User: The surface of interest on the VRR-NUC domain-containing protein from Phascolarctobacterium faecium is made of helices and an adjoining strand, and a nanobody is modelled to cover it.

Target: MERTEKDVERYLCKRVKELGGKAYKFVSPGNAGVPDRVIIIPVQTDLGIGLTYFAEVKKPGELPRPLQKVVMRQMAHKGANVFTVATYEDVDDACEDMKKDRRDIEVAVRYAEKRGVL

Starting nanobody: QVQLVESGGGLVQPGGSLRLSCAASGSIFSINEMGWYRQAPGKQRELVAHIDDGGSTEYADSVKGRFTISRDNAKNTVYLQMNSLKPEDTAVYYCNESKWKKYKDGGYRYVVSSSWGQGTQVTVSS

This is the structural model for those sequences.
């Protein structure tokens, strides 16, 4: 049985929960092309910060829409984390990115604290 | 990994022109999408011009019609032609790269590089 977009969405939510995070449906009325999921991943620091991602789930084999790419580029240039996934394997790749991002920011904050700039 | 070196800045009078260059160095031709950013003292760095791998461009409203981004893929170089310069254009200008990182089966992430060069100073003053 072929995996559906709904199956990939459920898997994304499951894997995000395993990272200690939460995925929510996200709606931005009047802004076509904005990804329809927001993901919050906790970061272990005393700064009260987390990592936020905007994600779109596509059916396997579905080509990206040109407007979505433009919007995602614009969001990323303002500092947002944006990605798409179409398969369980894509979700696993995205989760590896999120784990690496978390490790990197935790290391950077610890270094800054040791040097007295935080 | 690609290193980016900005040049071409200087002191110029209002209404003048400058051409900035951004040279990529390294063994891999990896310029996918390129942007020029600027940062004035006390302000956040802002994107002023962007060019994708197909040559499509986008500009901040404050520079539209006055600045032109272009690329020469044979030379791994991106340019910013800056005309009709104003005192408000005074800033350090940086180039930076962006790309679509592919996931295994057709997903992707848009990544803006976190590795910034030293930039090139542009000063517009009477």

How do they meet?

Advisor: Numbering sequentially along each chain, the binder's CDR3 loop pairs with the target strand at V82 and T84 and reaches an acidic helix bearing D90, D93 and D97. CDR1, CDR2 and framework residues meet target R73, Q74 and H77. All structures and outcomes here are computed, not measured.

User: With that design as the baseline, is Y103N/D105S/Y110R a good or bad idea for binding?

Advisor: Bad idea; predicted binding drops sharply. In the baseline, binder Y103 lies against target F83 and the acidic helix, D105 hydrogen-bonds to target T87, and Y110 rests on target R73, A76 and H77. The variant has no reliable pose, but losing two aromatic rings is a plausible cause.

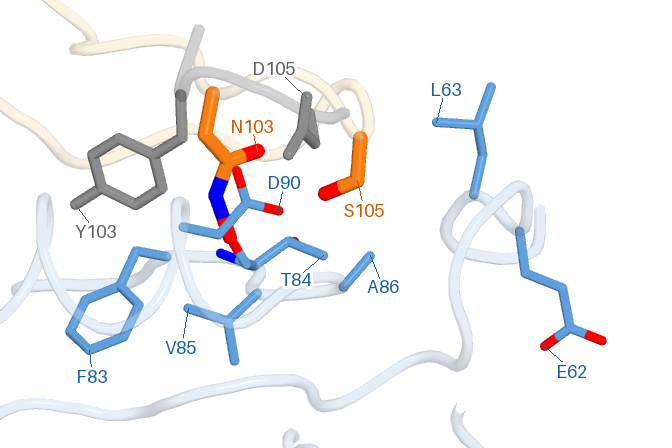
Y103N and D105S, old side chains gray and new ones orange, with target F83, V85 and D90 in blue. Here and below, any dashes link polar atoms that lie close in one sampled model; the text follows the consensus of the predictions, so the two can differ.

User: Characterise the outcome of S98H/Y110H.

Advisor: Greatly impaired binding is predicted. Binder position 98 only grazes target H77 either way. H110 keeps the backbone bond to target V82 and contact with A76 but loses R73 and H77, suggesting the smaller ring covers too little helix.

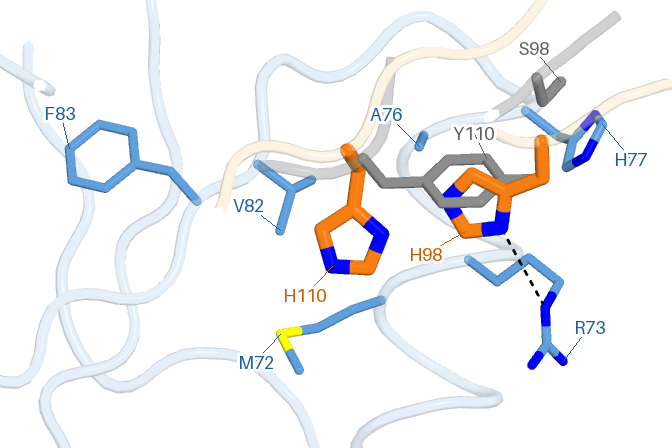
Y110H and S98H with target R73, A76, H77 and V82.

User: What consequence does S98D/G106D/Y108H have?

Advisor: Predicted binding becomes much weaker, with no dependable pose. Binder Y108 normally contacts target P64, K69, M72 and T84. Disturbing that may hurt, as may adding an aspartate near target D90.

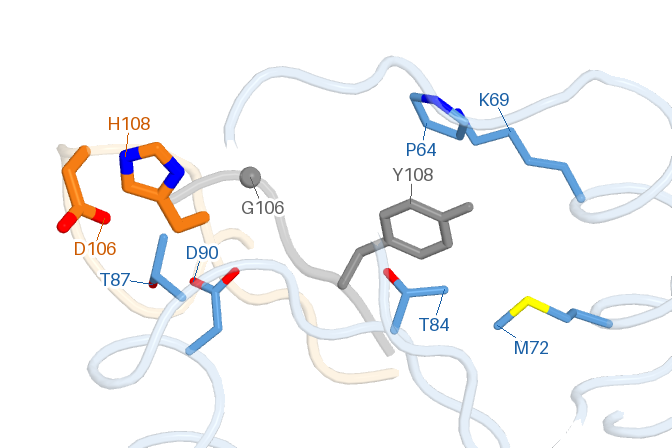
Y108H and G106D, overlaid on the earlier pose, with target P64, T84 and D90.

User: Claim: W100F/G107N/Y110N and the baseline bind about equally. True or false?

Advisor: False; the variant is predicted to bind far worse and cannot be placed confidently. It shrinks binder W100, which covers target K69 and M72, removes the Y110 ring, and replaces a glycine whose backbone bonds to target D90. Any of these could matter.

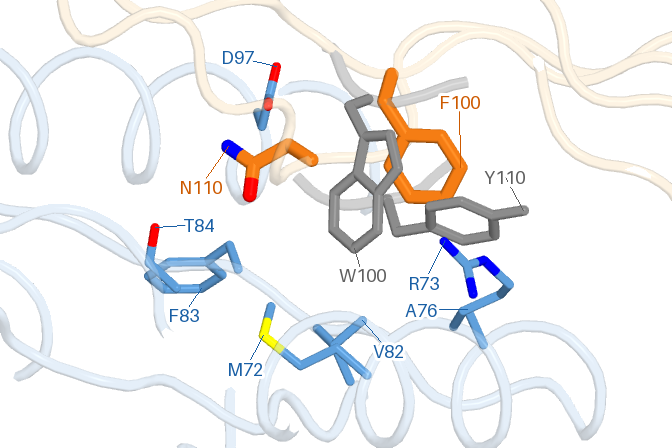
Y110N and W100F, overlaid on the earlier pose, with target M72, R73 and A76.

User: Does S98T/G107L/V112M leave binding better or worse?

Advisor: Far worse, by prediction. Binder G107 sits against target D90, and V112 against target A76 and H77. Larger side chains may crowd these spots, though no trustworthy pose confirms it.

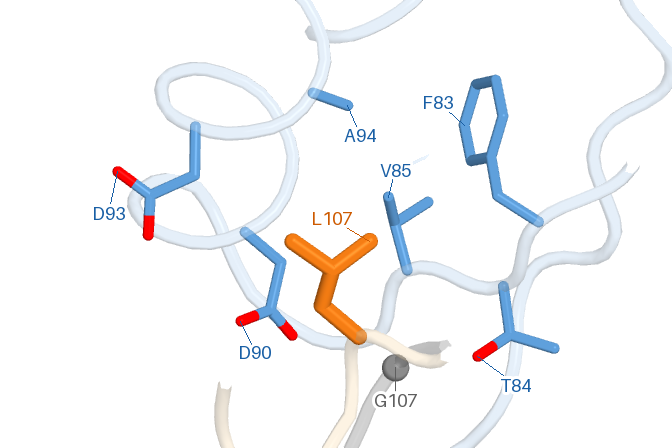
G107L with target F83, V85 and D90.

User: D105Q/Y108F/V112A: good idea or bad?

Advisor: Bad idea; modelled binding drops. Binder Q105 loses the hydrogen bond to target T87, and F108 loses target K69. A112 still touches target A76 and H77, but binder L47 and H50 lose their H77 interactions. A new salt bridge from binder K104 to target D93 apparently cannot compensate.

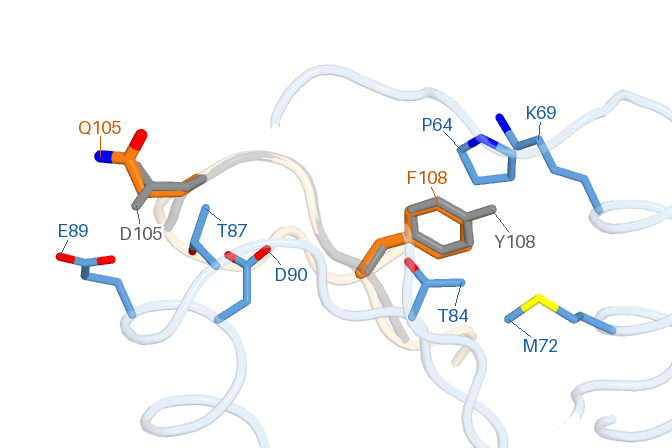
Y108F and D105Q with target P64, K69, T87 and E89.

User: How would you characterise S56Y/Y108L/V112I?

Advisor: Improved predicted binding, making this the baseline. Binder Y56 now brushes target R73. L108 keeps target P64 and the backbone bonds to T84 while shedding the ring's other packing. I112 stays on target A76 and H77, perhaps filling that spot better, though no substitution can be credited alone.

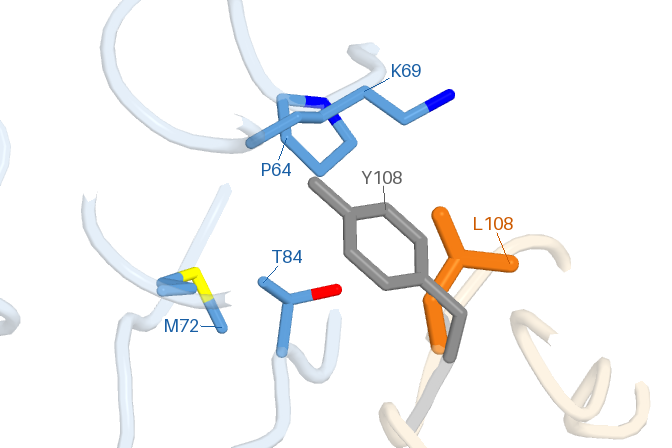
Y108L with target P64, K69, M72 and T84.

User: What does D52A/D105G do to binding?

Advisor: It becomes stronger in the prediction, and both substitutions are carried forward. Binder position 52 still only skims target R73. G105 gives up target T87 but removes a negative charge beside E89 and D90, plausibly easing repulsion. Binder G106 also gains a backbone bond to target D90.

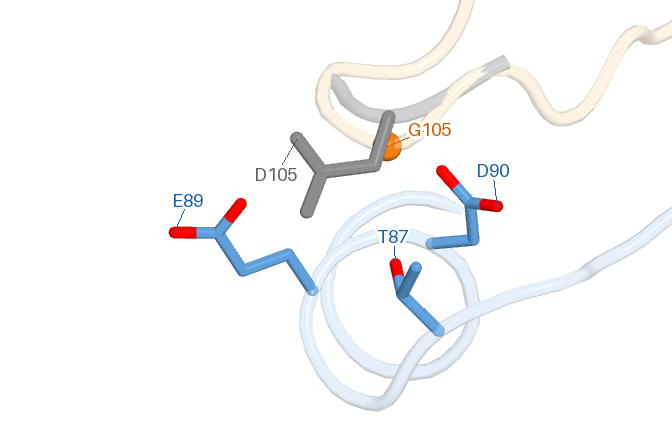
D105G with target T87, E89 and D90.

User: True or false: K104R/R109T/I112T binds about as well as this baseline.

Advisor: False; it is expected to bind far worse. Binder R109's salt bridges to target D97 and D101 vanish, T112 leaves target A76 and H77, and R104 loses the backbone bond to target D93. The pose shifts, probably because several anchors go together.

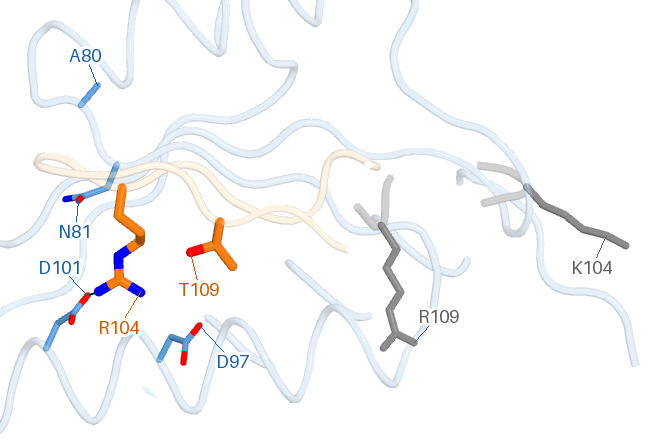
R109T and K104R with target N81, D97 and D101, the old binder overlaid on the new pose.

User: Tell me whether Y103K/G105N/L108Q binds better or worse.

Advisor: Much worse, as modelled, and the pose moves. Binder K103 forms a salt bridge with target D97 but lacks tyrosine's broad packing, while Q108 loses target P64. N105 trades target D90 for E89 and D93. Charge pairing seems a poor replacement for the ring.

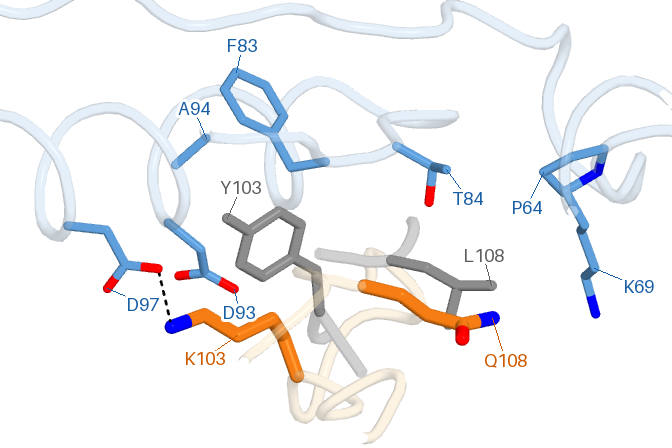
Y103K and L108Q with target P64, F83, T84 and D97.

User: Is K101R/Y103N/L108I a good idea?

Advisor: No; predicted binding falls steeply. Binder R101 retains the salt bridge to target D97, and I108 retains target P64 and T84. N103 hardly reaches the acidic helix, making the lost tyrosine the likeliest cause.

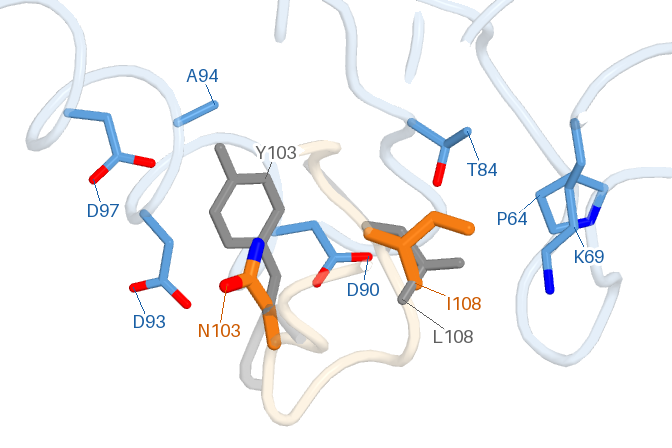
L108I and Y103N with target P64, T84, D90 and D93.

User: Characterise E33Q/G105T/L108I.

Advisor: Severely impaired binding is predicted. Binder Q33 loses the salt bridge to target R73, T105 the backbone bond to target D90, and I108 the bonds to target T84 as the pose shifts. I108 keeps those bonds in the previous variant, which points toward the other substitutions.

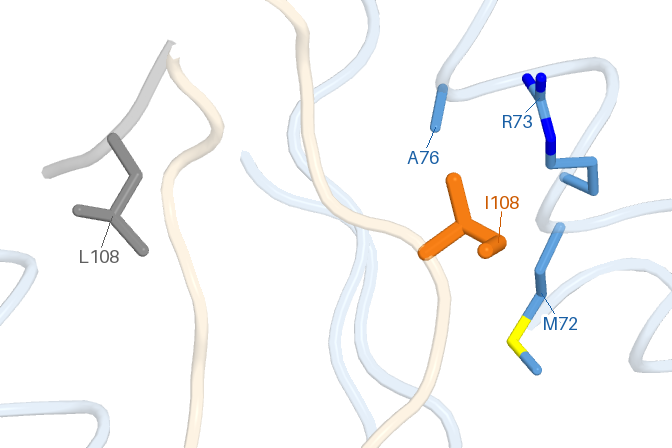
L108I with target M72, R73 and A76, the old binder overlaid on the new pose.

User: What follows from A52D/K104S/I112V?

Advisor: Computed binding becomes weaker. Binder S104 adds a hydrogen bond to target D93, and V112 still meets target A76 and H77. D52 has no steady contact, and packing around target R73 rearranges. The contacts do not clearly explain the loss.

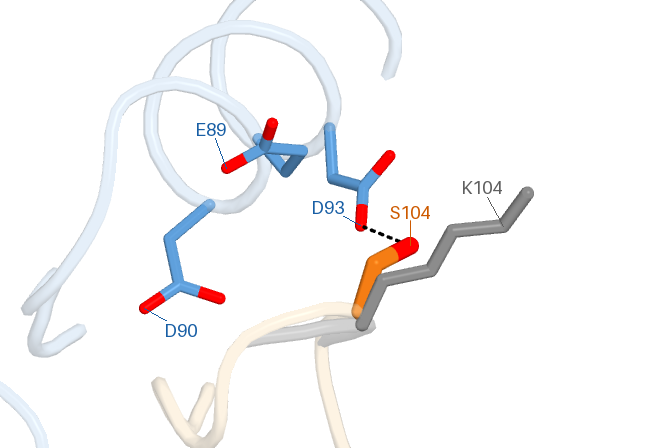
K104S with target E89, D90 and D93.

User: Claim: E33D/M34Y/G54E and the baseline bind about equally.

Advisor: False; the variant is predicted to bind better and becomes the baseline. Binder D33 loses packing on target R73 but keeps the salt bridge, and E54 adds another where glycine makes no contact. Binder position 34 stays off the target. Extra negative charge around that arginine may explain the gain.

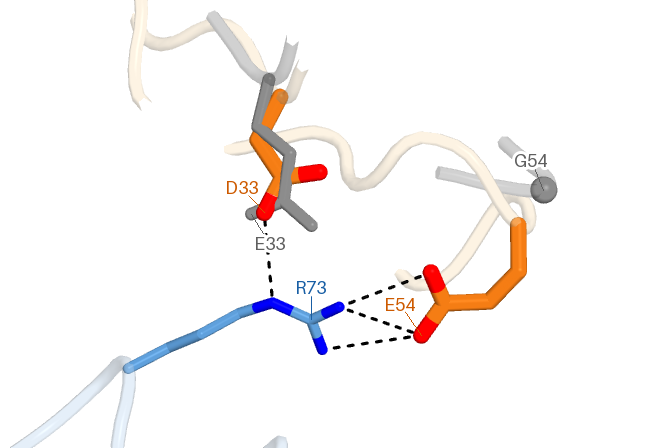
E33D and G54E with target R73.

User: Is K104H/G107V/Y110F better or worse?

Advisor: Far worse, by prediction. Binder H104 loses lysine's salt bridge and backbone bond to target D93. V107 presses on target D90 instead of hydrogen-bonding, and binder Y103 loses target F83. F110 preserves tyrosine's contacts, so it seems the least likely culprit.

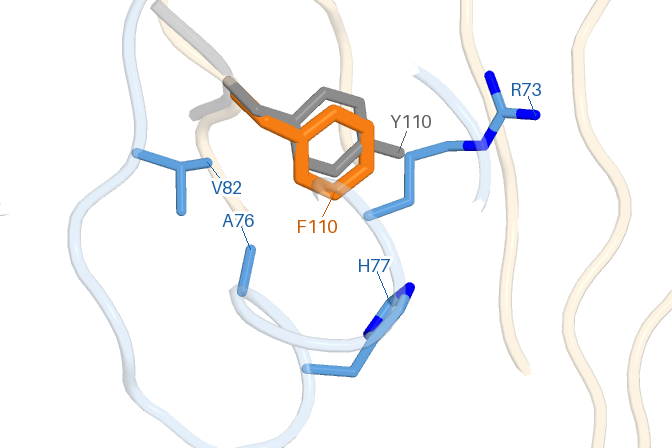
Y110F with target R73, A76, H77 and V82.

User: Y56T/G107R/Y110I: good or bad for binding?

Advisor: Bad; predicted binding drops greatly, leaving no credible pose. In the baseline, binder Y56 rests on target V70, G107 bonds to target D90, and Y110 covers target R73 and A76. Lost rings and a crowded loop could both contribute.

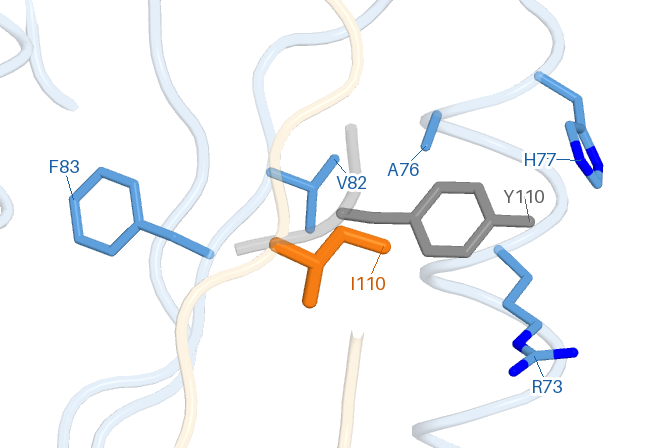
Y110I with target R73, A76 and V82.

User: Describe the outcome of S98Q/W100E/Y103R.

Advisor: Heavily impaired binding is expected, and the pose is uncertain. Binder S98 is marginal to the interface, so the likelier cost is removing W100 from target K69 and M72, and Y103 from target F83 and the acidic helix, despite the complementary charges introduced.

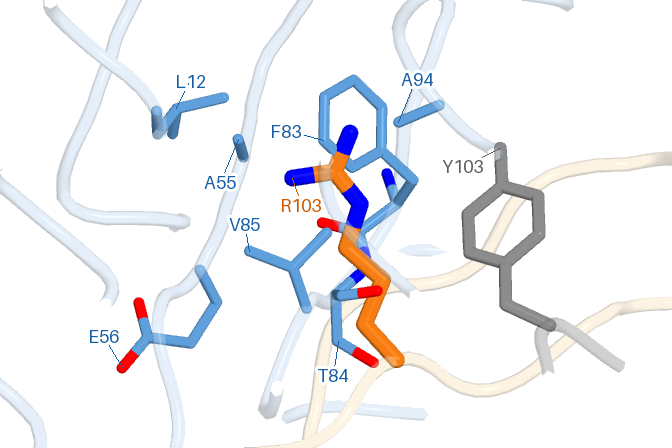
Y103R, overlaid on the earlier pose, with target F83, V85 and A94.

User: What consequence does Y103S/G105L have?

Advisor: Modelled binding becomes much weaker. Binder S103 holds only target D93, L105 loses the backbone bond to target D90, and binder K101 loses its salt bridge to target D97. The loop appears to sit less snugly on the helix.

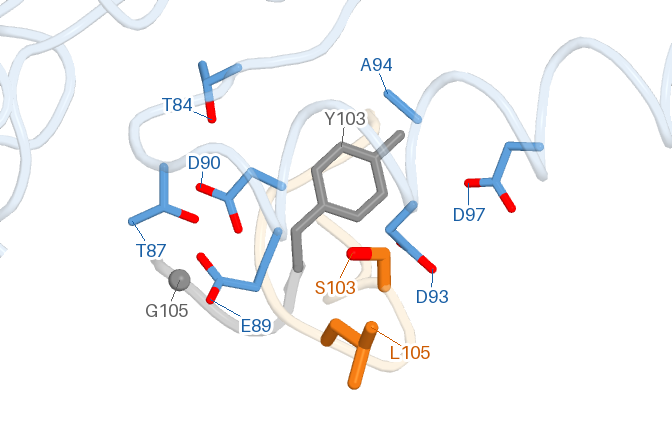
Y103S and G105L with target D90, D93, A94 and D97.

User: Which design is best overall?

Advisor: The one carrying E33D/M34Y/D52A/G54E/S56Y/D105G/Y108L/V112I, predicted to bind far better than the start, with a confidently modelled interface.

Final sequence: QVQLVESGGGLVQPGGSLRLSCAASGSIFSINDYGWYRQAPGKQRELVAHIADEGYTEYADSVKGRFTISRDNAKNTVYLQMNSLKPEDTAVYYCNESKWKKYKGGGLRYVISSSWGQGTQVTVSS

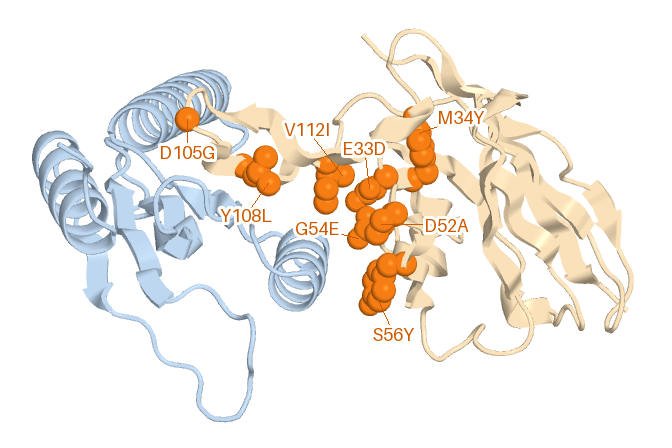
The final complex, target pale blue and binder pale orange, with side chains that differ from the start as orange spheres.

User: What does this target want from a binder?

Advisor: The substitutions come in groups, so individual roles are inferred. The predictions favor aromatic packing: binder Y103 on target F83 and the acidic helix, Y110 on target R73 and A76, and W100 on target K69 and M72. Binder positions 108 and 110 pair their backbones with target T84 and V82. Leucine suffices at 108, and isoleucine at 112 suits target A76 and H77.

They also favor matched charges, with acids at binder 33 and 54 around target R73, and binder K101, K104 and R109 facing target D93, D97 and D101. Glycines at binder 105 to 107 let the backbone approach target D90. Avoid bulk or negative charge in that stretch, and avoid trading the aromatic anchors for small or charged side chains.